# What Does Dihydroneopterin Aldolase Want from a Binder?

The target is dihydroneopterin aldolase from Rhodospirillaceae.

Target sequence: MAIKQLRMPPMPEGEVVAPAQGEHYRMFIRDLVLPCRIGAYPQERQAPQRVRFNIDMRVQAPAGPIGDDLANVVSYDDVVQGVRRLAGGEHVNLVETLAERVAELCLADARVAEVRVRVEKLDVEPAAAGLGVEIERRRRTAHPAVAELFSWTAAADGARRRGGGG

Starting binder, a 69-residue minibinder: NEELLKELGFDIDKFIKKFKEVFPDLTEDDLEEARFILEYNIRNFENDKELEEFVKELRKRMKEMEARR

This is the structural model for those sequences.
Amino acid sequence: MAIKQLRMPPMPEGEVVAPAQGEHYRMFIRDLVLPCRIGAYPQERQAPQRVRFNIDMRVQAPAGPIGDDLANVVSYDDVVQGVRRLAGGEHVNLVETLAERVAELCLADARVAEVRVRVEKLDVEPAAAGLGVEIERRRRTAHPAVAELFSWTAAADGARRRGGGG
Amino acid sequence: NEELLKELGFDIDKFIKKFKEVFPDLTEDDLEEARFILEYNIRNFENDKELEEFVKELRKRMKEMEARR
């Protein structure tokens, strides 16, 4: 029995063409300074230090028009609040650890394909504007069980952000 | 929120441990991702009802996933 050849229907002329897969825009948070309990040395455990965050995200464009609608874009306010919670959490020894956590925070939104995170300690060396790390992370394929367990959280979170996004 | 988690009997470490027991092929990276998602959501809820519903849904999903194994 011969394999039936599939034919693609002709594309209607004049109809809206969805954006090509892979179209992205960049979204960023620049120079967010927060107090953080950070550092491996004993004197660093005595008080918070100023830490500067720079976050640059490559975000997948919506399939249709943005329509001046917050639901169609990643909320930078949600990212800032998440960074605030990470920075205000328990003591972290390494800037690398904090940078990784910020990257994972950003990548939790499925629309974020890549993130670049720079984390700088500002109070370590007076002659330097800052000392730290910069990392780049890309969306990884989640294990199917992880994906299934959390498949509902992004949609519910997006609805709540509309109410608070002012 | 940590006080409400105690009232609900929800412990992130125990939940992650159970998750690994149900799906033994999860790597440490997978478990860290799951832990981060849990911590992120727990810390971002604005009221106790949102946290309660989150915990209820997690327990429900884990039970359903375990039953299908």

Every structure and every outcome here is computed, a model's view of the interface and not a lab measurement.

## Helix 3 and the far end of helix 4

What happens in round 1, when the binder's Phe36, on helix 3, is changed to Trp?

Result: Phe36 to Trp leaves predicted binding about the same, so the starting design remains the incumbent. The binder's Phe36 sits against the target's Glu104. Trp36 rests on the target's Ala108 instead, and the binder settles in a somewhat shifted position. Both side chains are large and aromatic, which may be why one contact can stand in for the other.

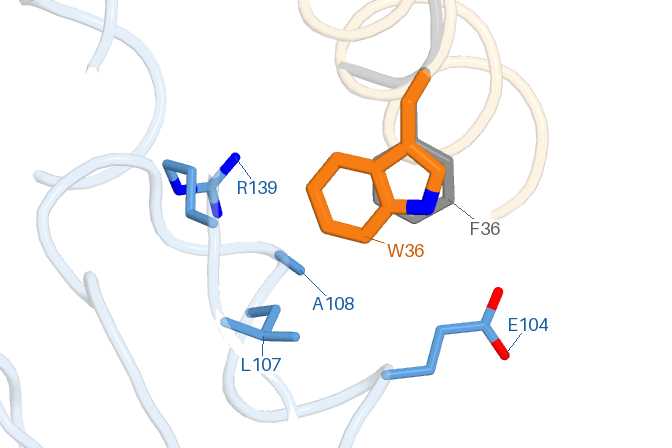
Close-up of Phe36 to Trp, with the old side chain in gray, the new one in orange and the target's Glu104, Leu107, Ala108 and Arg139 in blue. These views use one predicted model apiece and draw its polar contacts as dashes; a bond that most other predictions lack is treated as absent in the text.

Does it matter in round 2 which positive side chain the binder carries at position 68, near the end of helix 4, if Arg68 becomes Lys?

Result: Arg68 to Lys is predicted to make no real difference, and the incumbent stays. The binder's Arg68 forms a salt bridge with the target's Glu148, and Lys68 forms one too, although the binder shifts. The likely reason is that both residues bring the positive charge that an acidic partner calls for.

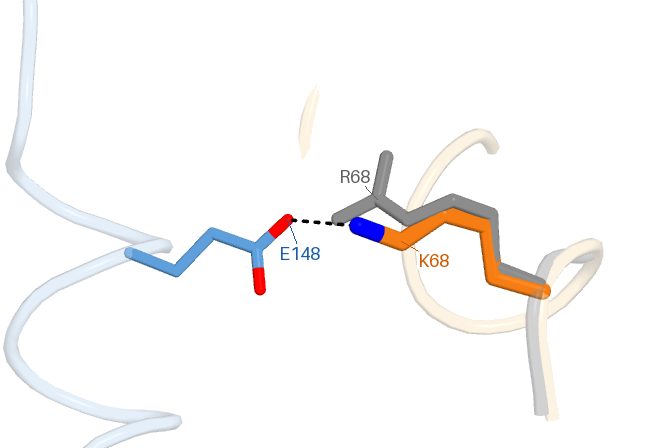
Close-up of Arg68 to Lys beside the target's Glu148.

## The loop before helix 3, and its neighbors

Can the binder give up two aromatic rings at once? Round 3 changes Phe23, in the loop before helix 3, to Ser, and Phe54, on helix 4, to Met.

Result: Together, Phe23 to Ser and Phe54 to Met leave predicted binding level with the incumbent, which is kept. The binder's Phe23 leans on the target's Ala145, where Ser23 makes only a faint contact. Phe54 covers the target's Trp152, while Met54 has no lasting target contact. Losing both without a penalty is not explained by these contacts, though the binder does shift.

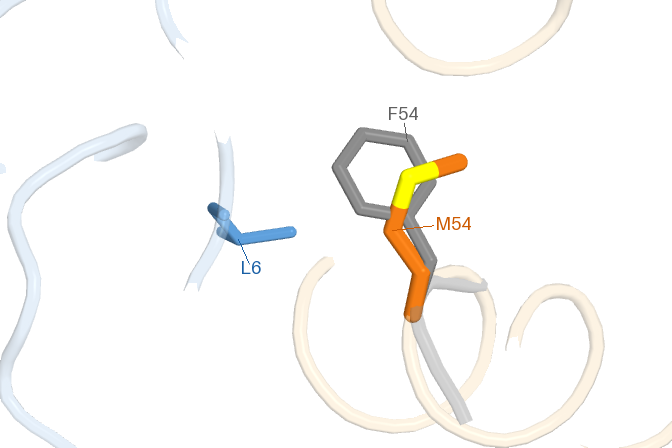
Close-up of Phe54 to Met, with the target's Leu6 drawn.

How does the binder respond in round 4, when Asp25 in the same loop becomes Gln and Ala34 on helix 3 becomes Trp?

Result: The pair Asp25 to Gln and Ala34 to Trp is predicted to impair binding, so neither change is carried forward. In the incumbent, the binder's Asp25 hydrogen-bonds to the target's His143, and the small Ala34 sits against the target's Phe150. With both changes, the model no longer places the binder with confidence. A bulky Trp may not fit where Ala did, but the lost acid could matter as much, and this round cannot separate them.

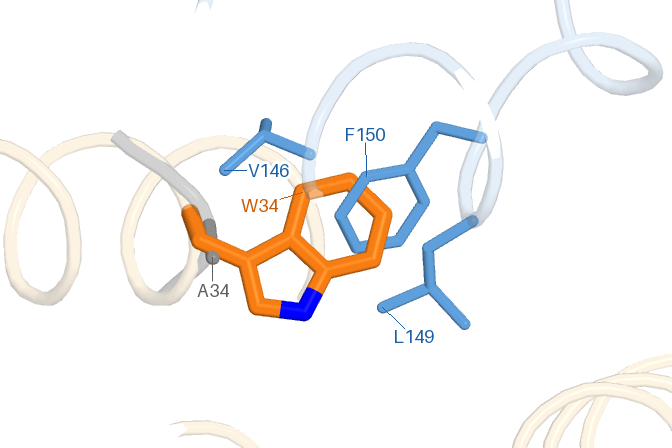
Close-up of Ala34 to Trp, with the target's Val146, Leu149 and Phe150.

## Around the start of helix 4

Is a shorter acid just as good at position 50, early in helix 4? Round 5 changes the binder's Glu50 to Asp.

Result: Glu50 to Asp brings no predicted change, and the incumbent holds its place. Neither the binder's Glu50 nor Asp50 has a lasting contact with the target, though the binder's position moves a little. The change also keeps the negative charge, so little about the chemistry is different.

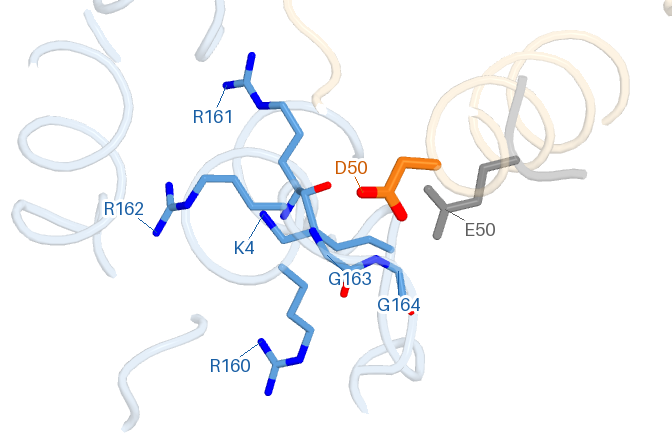
Close-up of Glu50 to Asp, with the target's Lys4, Arg160, Arg161, Arg162, Gly163 and Gly164.

What does an added hydroxyl do in round 6, when Phe45, in the loop between helices 3 and 4, becomes Tyr?

Result: Phe45 to Tyr is predicted to bind about as well as the incumbent, no better, and is not adopted. The binder's Phe45 has no steady partner on the target, whereas Tyr45 lies against the target's Arg160 in a shifted arrangement. A new contact, then, does not by itself bring a predicted gain.

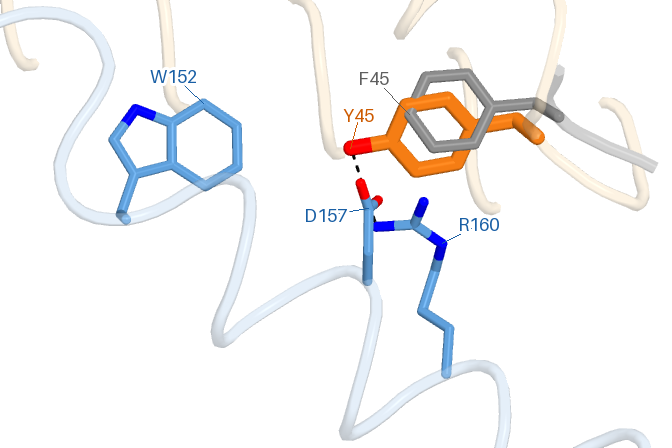
Close-up of Phe45 to Tyr near the target's Trp152, Asp157 and Arg160.

## The faces of helices 2, 3 and 4

Can a smaller side chain serve on helix 2 while helix 3 takes a proline? Round 7 changes the binder's Phe19 to Val and Phe36 to Pro.

Result: Phe19 to Val with Phe36 to Pro is predicted to bind worse, and the incumbent is unchanged. The binder's Phe19 fills a greasy area made by the target's Ala145, Val146 and Leu149, and Phe36 touches the target's Glu104. With the two changes, no trustworthy placement emerges. Proline commonly disrupts helices, and Val is smaller than Phe, so either change could be to blame.

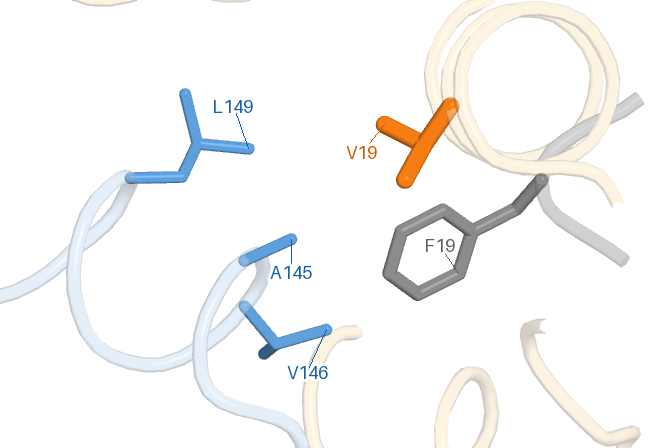
Close-up of Phe19 to Val, with the target's Ala145, Val146 and Leu149.

Would two neighboring aromatics suit helix 4? In round 8, Arg61 and Met62 of the binder both become Tyr.

Result: With Arg61 to Tyr and Met62 to Tyr, binding is predicted to be worse, and both are dropped. The binder's Arg61 has several ties to the target: a side-chain hydrogen bond to the backbone of Glu148, another hydrogen bond to Ser151, and contact with Leu149 and Trp152. Met62 only grazes Leu149. The altered binder has no confidently modelled position. Two added rings may simply be too bulky here, but the round does not show which one matters.

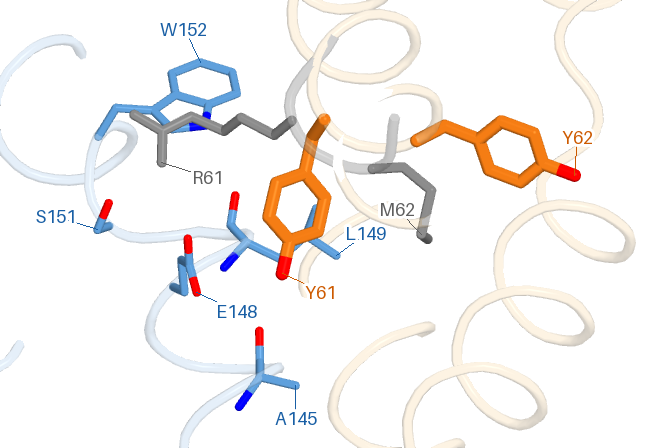
Close-up of Arg61 to Tyr and Met62 to Tyr, with the target's Ala145, Glu148, Leu149, Ser151 and Trp152.

What if the charge goes from both helices? Round 9 changes Glu33, on helix 3, to Asn and Arg61, on helix 4, to Thr.

Result: Glu33 to Asn and Arg61 to Thr are together predicted to bind far better, and this pair becomes the new incumbent. The binder's Glu33 had only brushed the target's Arg140 and Ala142; Asn33 hydrogen-bonds to the target's Arg139 and rests against it. Thr61 gives up Arg61's hydrogen bonds but keeps contact with the target's Leu149 and Trp152. As the binder shifts, its Asp29 and Asp30 both reach the target's Thr141, Asp30 with a hydrogen bond, while Ala34 lets go of Phe150. The new polar contacts along helix 3 may account for the gain, but neither change was tested alone.

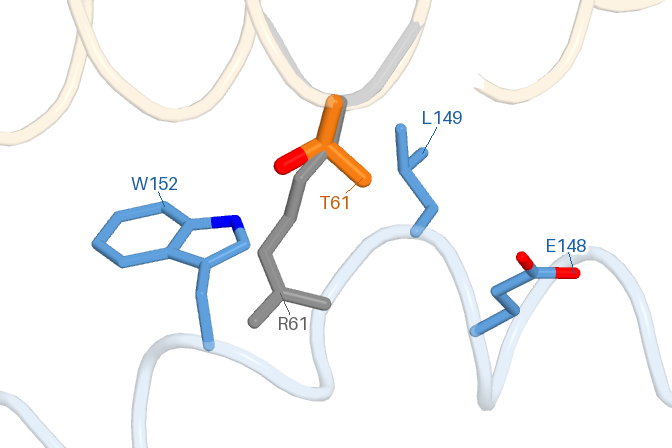
Close-up of Arg61 to Thr, with the target's Glu148, Leu149 and Trp152.

## Helix 2 again, and the start of helix 4

Can another greasy side chain replace the ring at position 19? Round 10 changes the binder's Phe19, on helix 2, to Leu.

Result: Phe19 to Leu is predicted to bind far worse, and the incumbent keeps its Phe. That Phe19 touches the target's Ala145, Val146 and Leu149, and with Leu19 the model loses its confident placement. Because this change stands alone, the loss belongs to it. Leu is also hydrophobic, so what seems to be missed is the size or the aromatic ring of Phe.

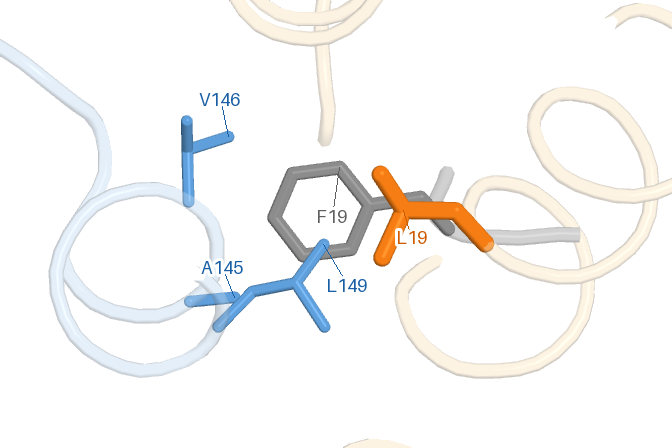
Close-up of Phe19 to Leu, with the target's Ala145, Val146 and Leu149.

Does position 50, early in helix 4, need its negative charge? In round 11, the binder's Glu50 becomes Gln.

Result: Glu50 to Gln is predicted to improve binding, and it joins Asn33 and Thr61 in the new incumbent. The contacts say little about why. The binder's Glu50 lightly touches the target's Arg160, and Gln50 just as lightly touches Arg161. On charge alone, one would expect an acid to be welcome beside arginines, so the gain remains unexplained.

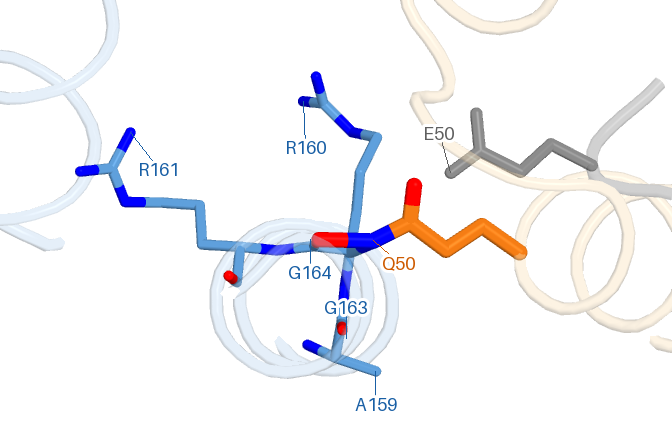
Close-up of Glu50 to Gln, with the target's Ala159, Arg160, Arg161, Gly163 and Gly164.

## Across helix 3, the next loop and helix 4

How much do shape and charge count in round 12, where Leu38, on helix 3, becomes Ile and Glu46, in the loop after it, becomes Trp?

Result: Leu38 to Ile plus Glu46 to Trp is predicted to impair binding, and the incumbent stays. Ile38 still sits on the target's Phe150, as Leu38 did. The binder's Glu46 has a light contact with the target's Arg85, which Trp46 does not keep, and Ala34 loses its contact with the target's Val146. Trp cannot offer the arginine a negative charge, which may contribute, but the two changes are not separated.

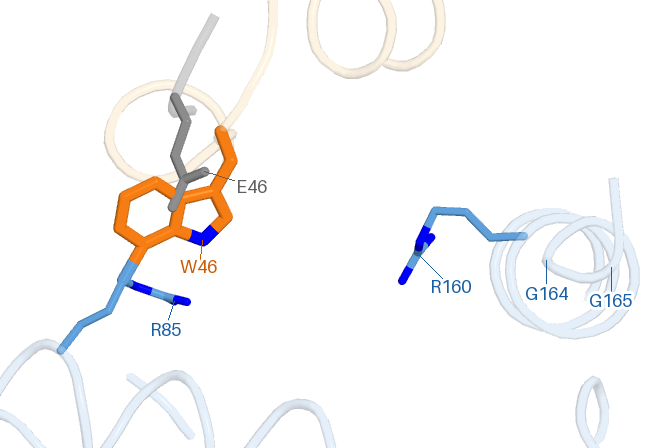
Close-up of Glu46 to Trp, with the target's Arg85, Arg160, Gly164 and Gly165.

Can a small polar residue take over on helix 4? Round 13 changes the binder's Met65 to Ser.

Result: Met65 to Ser is predicted to bind far worse and is rejected. The binder's Met65 lies across the target's Ala145, Glu148 and Leu149, and once it is Ser65 the binder has no reliable modelled position. This is a single change, so the loss is its own. The probable cause is that Ser is too small and too polar to replace Met's hydrophobic contact.

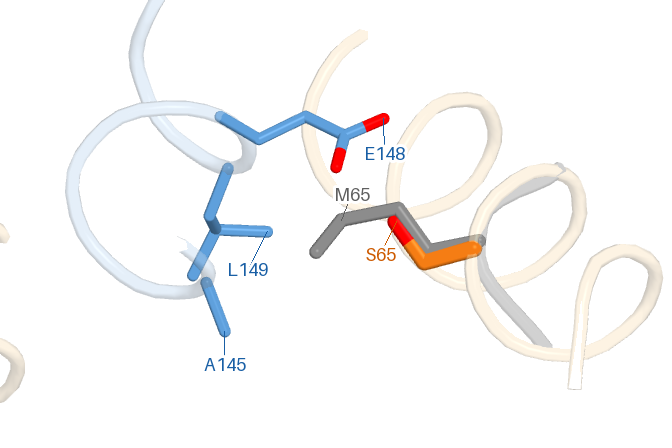
Close-up of Met65 to Ser, with the target's Ala145, Glu148 and Leu149.

What if the ring on helix 2 gains a hydroxyl while helix 4 gains an acid? In round 14, the binder's Phe19 becomes Tyr and Leu58 becomes Asp.

Result: Phe19 to Tyr and Leu58 to Asp are predicted to make binding far worse, and the incumbent is untouched. The binder's Phe19 meets the target's Ala145, Val146 and Leu149, and its Leu58 meets Leu149, Phe150 and Trp152. With both replaced, the binder is not confidently placed. A charged Asp is a poor match for those hydrophobic neighbors and may explain much of the loss, though the share due to Tyr19 is unknown.

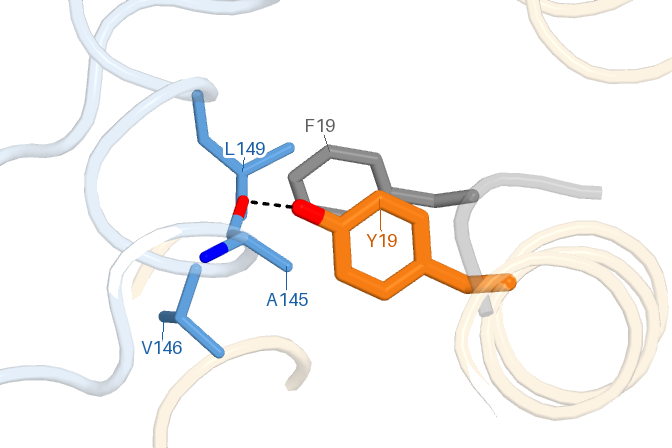
Close-up of Phe19 to Tyr, with the target's Ala145, Val146 and Leu149.

## The loop after helix 3, and the end of that helix

Is the charge at position 46 needed? Round 15 changes the binder's Glu46, in the loop between helices 3 and 4, to Gln.

Result: Glu46 to Gln is predicted to bind about the same, and the incumbent is retained. The binder's Glu46 and Gln46 both make the same light contact with the target's Arg85. The two side chains are close in size, and here the negative charge seems to add little.

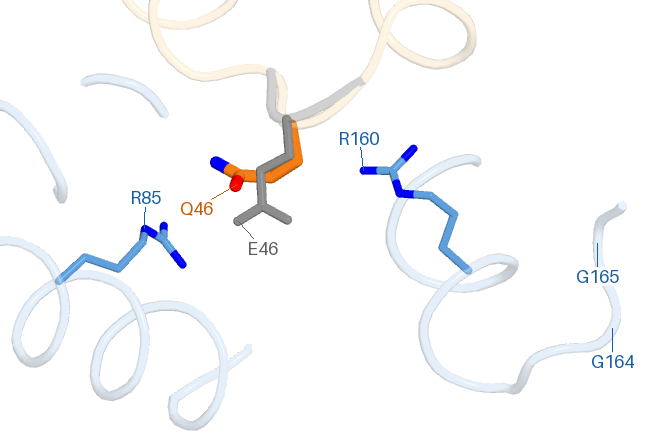
Close-up of Glu46 to Gln, with the target's Arg85, Arg160, Gly164 and Gly165.

Can the end of helix 3 do more? Round 16 changes the binder's Asn41 to His.

Result: Asn41 to His is predicted to improve binding, and it is carried forward beside Asn33, Gln50 and Thr61. The binder's Asn41 only skims the target's Ala108, whereas the His41 side chain hydrogen-bonds to that residue's backbone. His is larger than Asn and still polar, and the firmer contact is a plausible source of the gain.

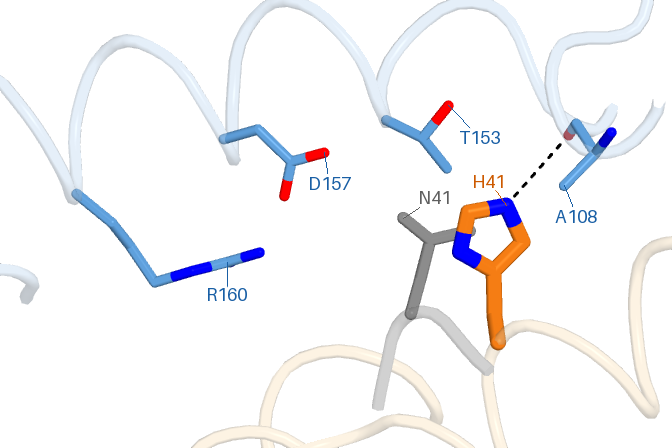
Close-up of Asn41 to His, with the target's Ala108, Thr153, Asp157 and Arg160.

## Helix 4, helix 1 and the loop before helix 3

Does a hydroxyl on the ring at position 54 matter? In round 17, the binder's Phe54, on helix 4, becomes Tyr.

Result: Phe54 to Tyr leaves predicted binding where it was, and the incumbent keeps Phe. Both Phe54 and Tyr54 lie against the target's Trp152. The aromatic ring is common to both, and that may be what this contact uses.

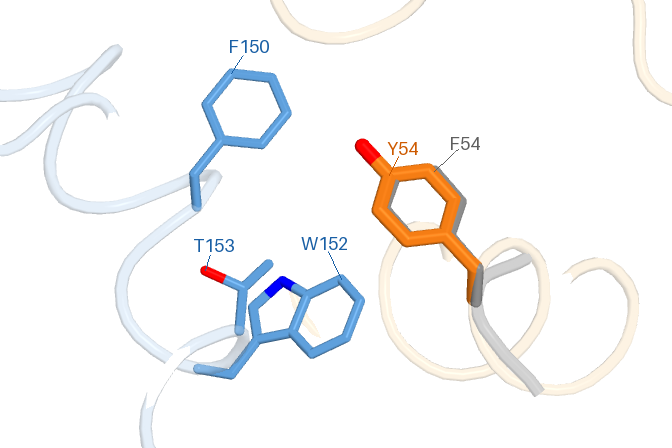
Close-up of Phe54 to Tyr, with the target's Phe150, Trp152 and Thr153.

What does reversing a charge on helix 1 do? Round 18 changes the binder's Glu7 to Lys.

Result: Glu7 to Lys is predicted to change nothing of note, and it is not taken up. Neither the binder's Glu7 nor Lys7 has a steady contact with the target. With no partner nearby, even a reversed charge has little to act on.

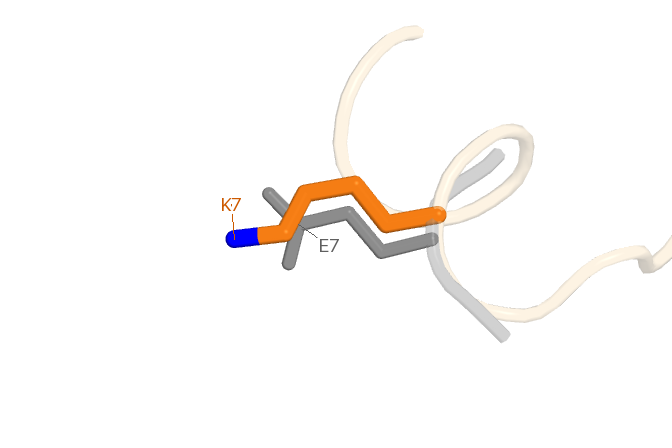
Close-up of Glu7 to Lys, where no target residue is close enough to be drawn.

And if Tyr54 is paired with a polar residue in the loop? Round 19 changes the binder's Phe23 to Asn and Phe54 to Tyr.

Result: Phe23 to Asn with Phe54 to Tyr is predicted to bind far worse, and the incumbent survives. Asn23 still touches the target's Ala145, and Tyr54 touches the target's Met8 as well as Trp152. The shifted binder also gains contacts from His41 to the target's Pro9 and from Phe45 to Met8. Yet the binder's Asp29 loses its salt bridge with the target's Arg140, and Asp29 and Asp30 lose their contacts with Thr141. Tyr54 alone was neutral in this same incumbent, so suspicion falls on Asn23 or on the combination. The lost polar contacts may be part of the cost.

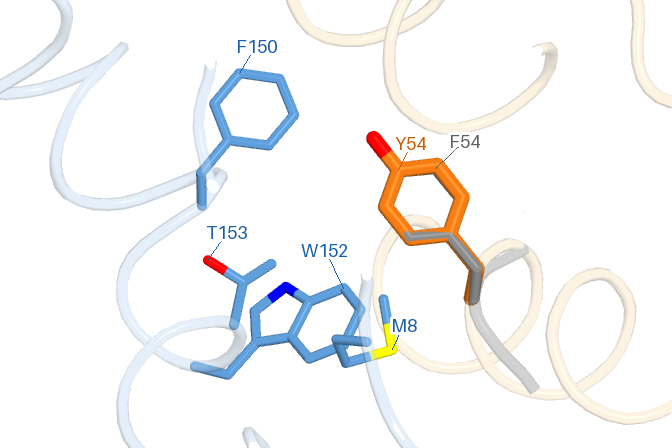
Close-up of Phe54 to Tyr in the paired change, with the target's Met8, Phe150, Trp152 and Thr153.

## The best design

Which binder comes out ahead? It is the incumbent from round 16, with Glu33 to Asn, Asn41 to His, Glu50 to Gln and Arg61 to Thr. It is predicted to bind far better than the starting design, with a confidently modelled interface.

Final binder: NEELLKELGFDIDKFIKKFKEVFPDLTEDDLENARFILEYHIRNFENDKQLEEFVKELRKTMKEMEARR

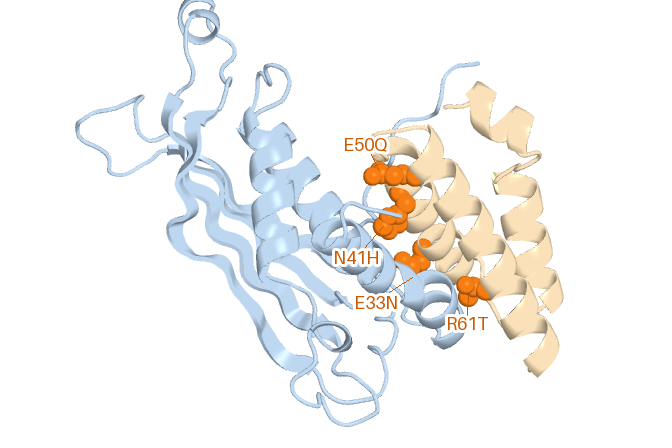
The whole final complex, with the target in pale blue, the binder in pale orange and the side chains that differ from the start as orange spheres.

## What this target wants from a binder

Where does the predicted interface rest? Its core is the target's hydrophobic stretch from Ala145 to Trp152. There the predictions favor Phe at binder position 19: Leu alone is far worse, and Val and Tyr also fail, though each came with a second change. They favor Met over Ser at 65, and a hydrophobic residue at 58 looks wise, since Asp there was part of a failing pair. Position 54 accepts Phe or Tyr equally. Even Met54 passed beside Ser23 in the starting design, so that contact looks less critical.

Which positions want polarity or charge? Along helix 3, Asn33 reaches the target's Arg139 and His41 the backbone of Ala108. His41 earned its gain alone, while Asn33 shares its credit with Thr61. Asp29 and Asp30 meet the target's Arg140 and Thr141 in the best design and are worth keeping, although neither was changed directly. At 68, Arg or Lys can answer the target's Glu148. At 50, Gln is favored over Glu for reasons the contacts leave open.

What is best avoided? The predictions count against shrinking or replacing Phe19, and against putting a small polar residue at 65. More tentatively, because the changes came in pairs, they warn against Trp at 34 or 46, Pro at 36, Tyr at 61 or 62, and Asn at 23. Positions 7 and 45 offered no gain from the changes tried, so effort is better spent on the helix faces that meet the target.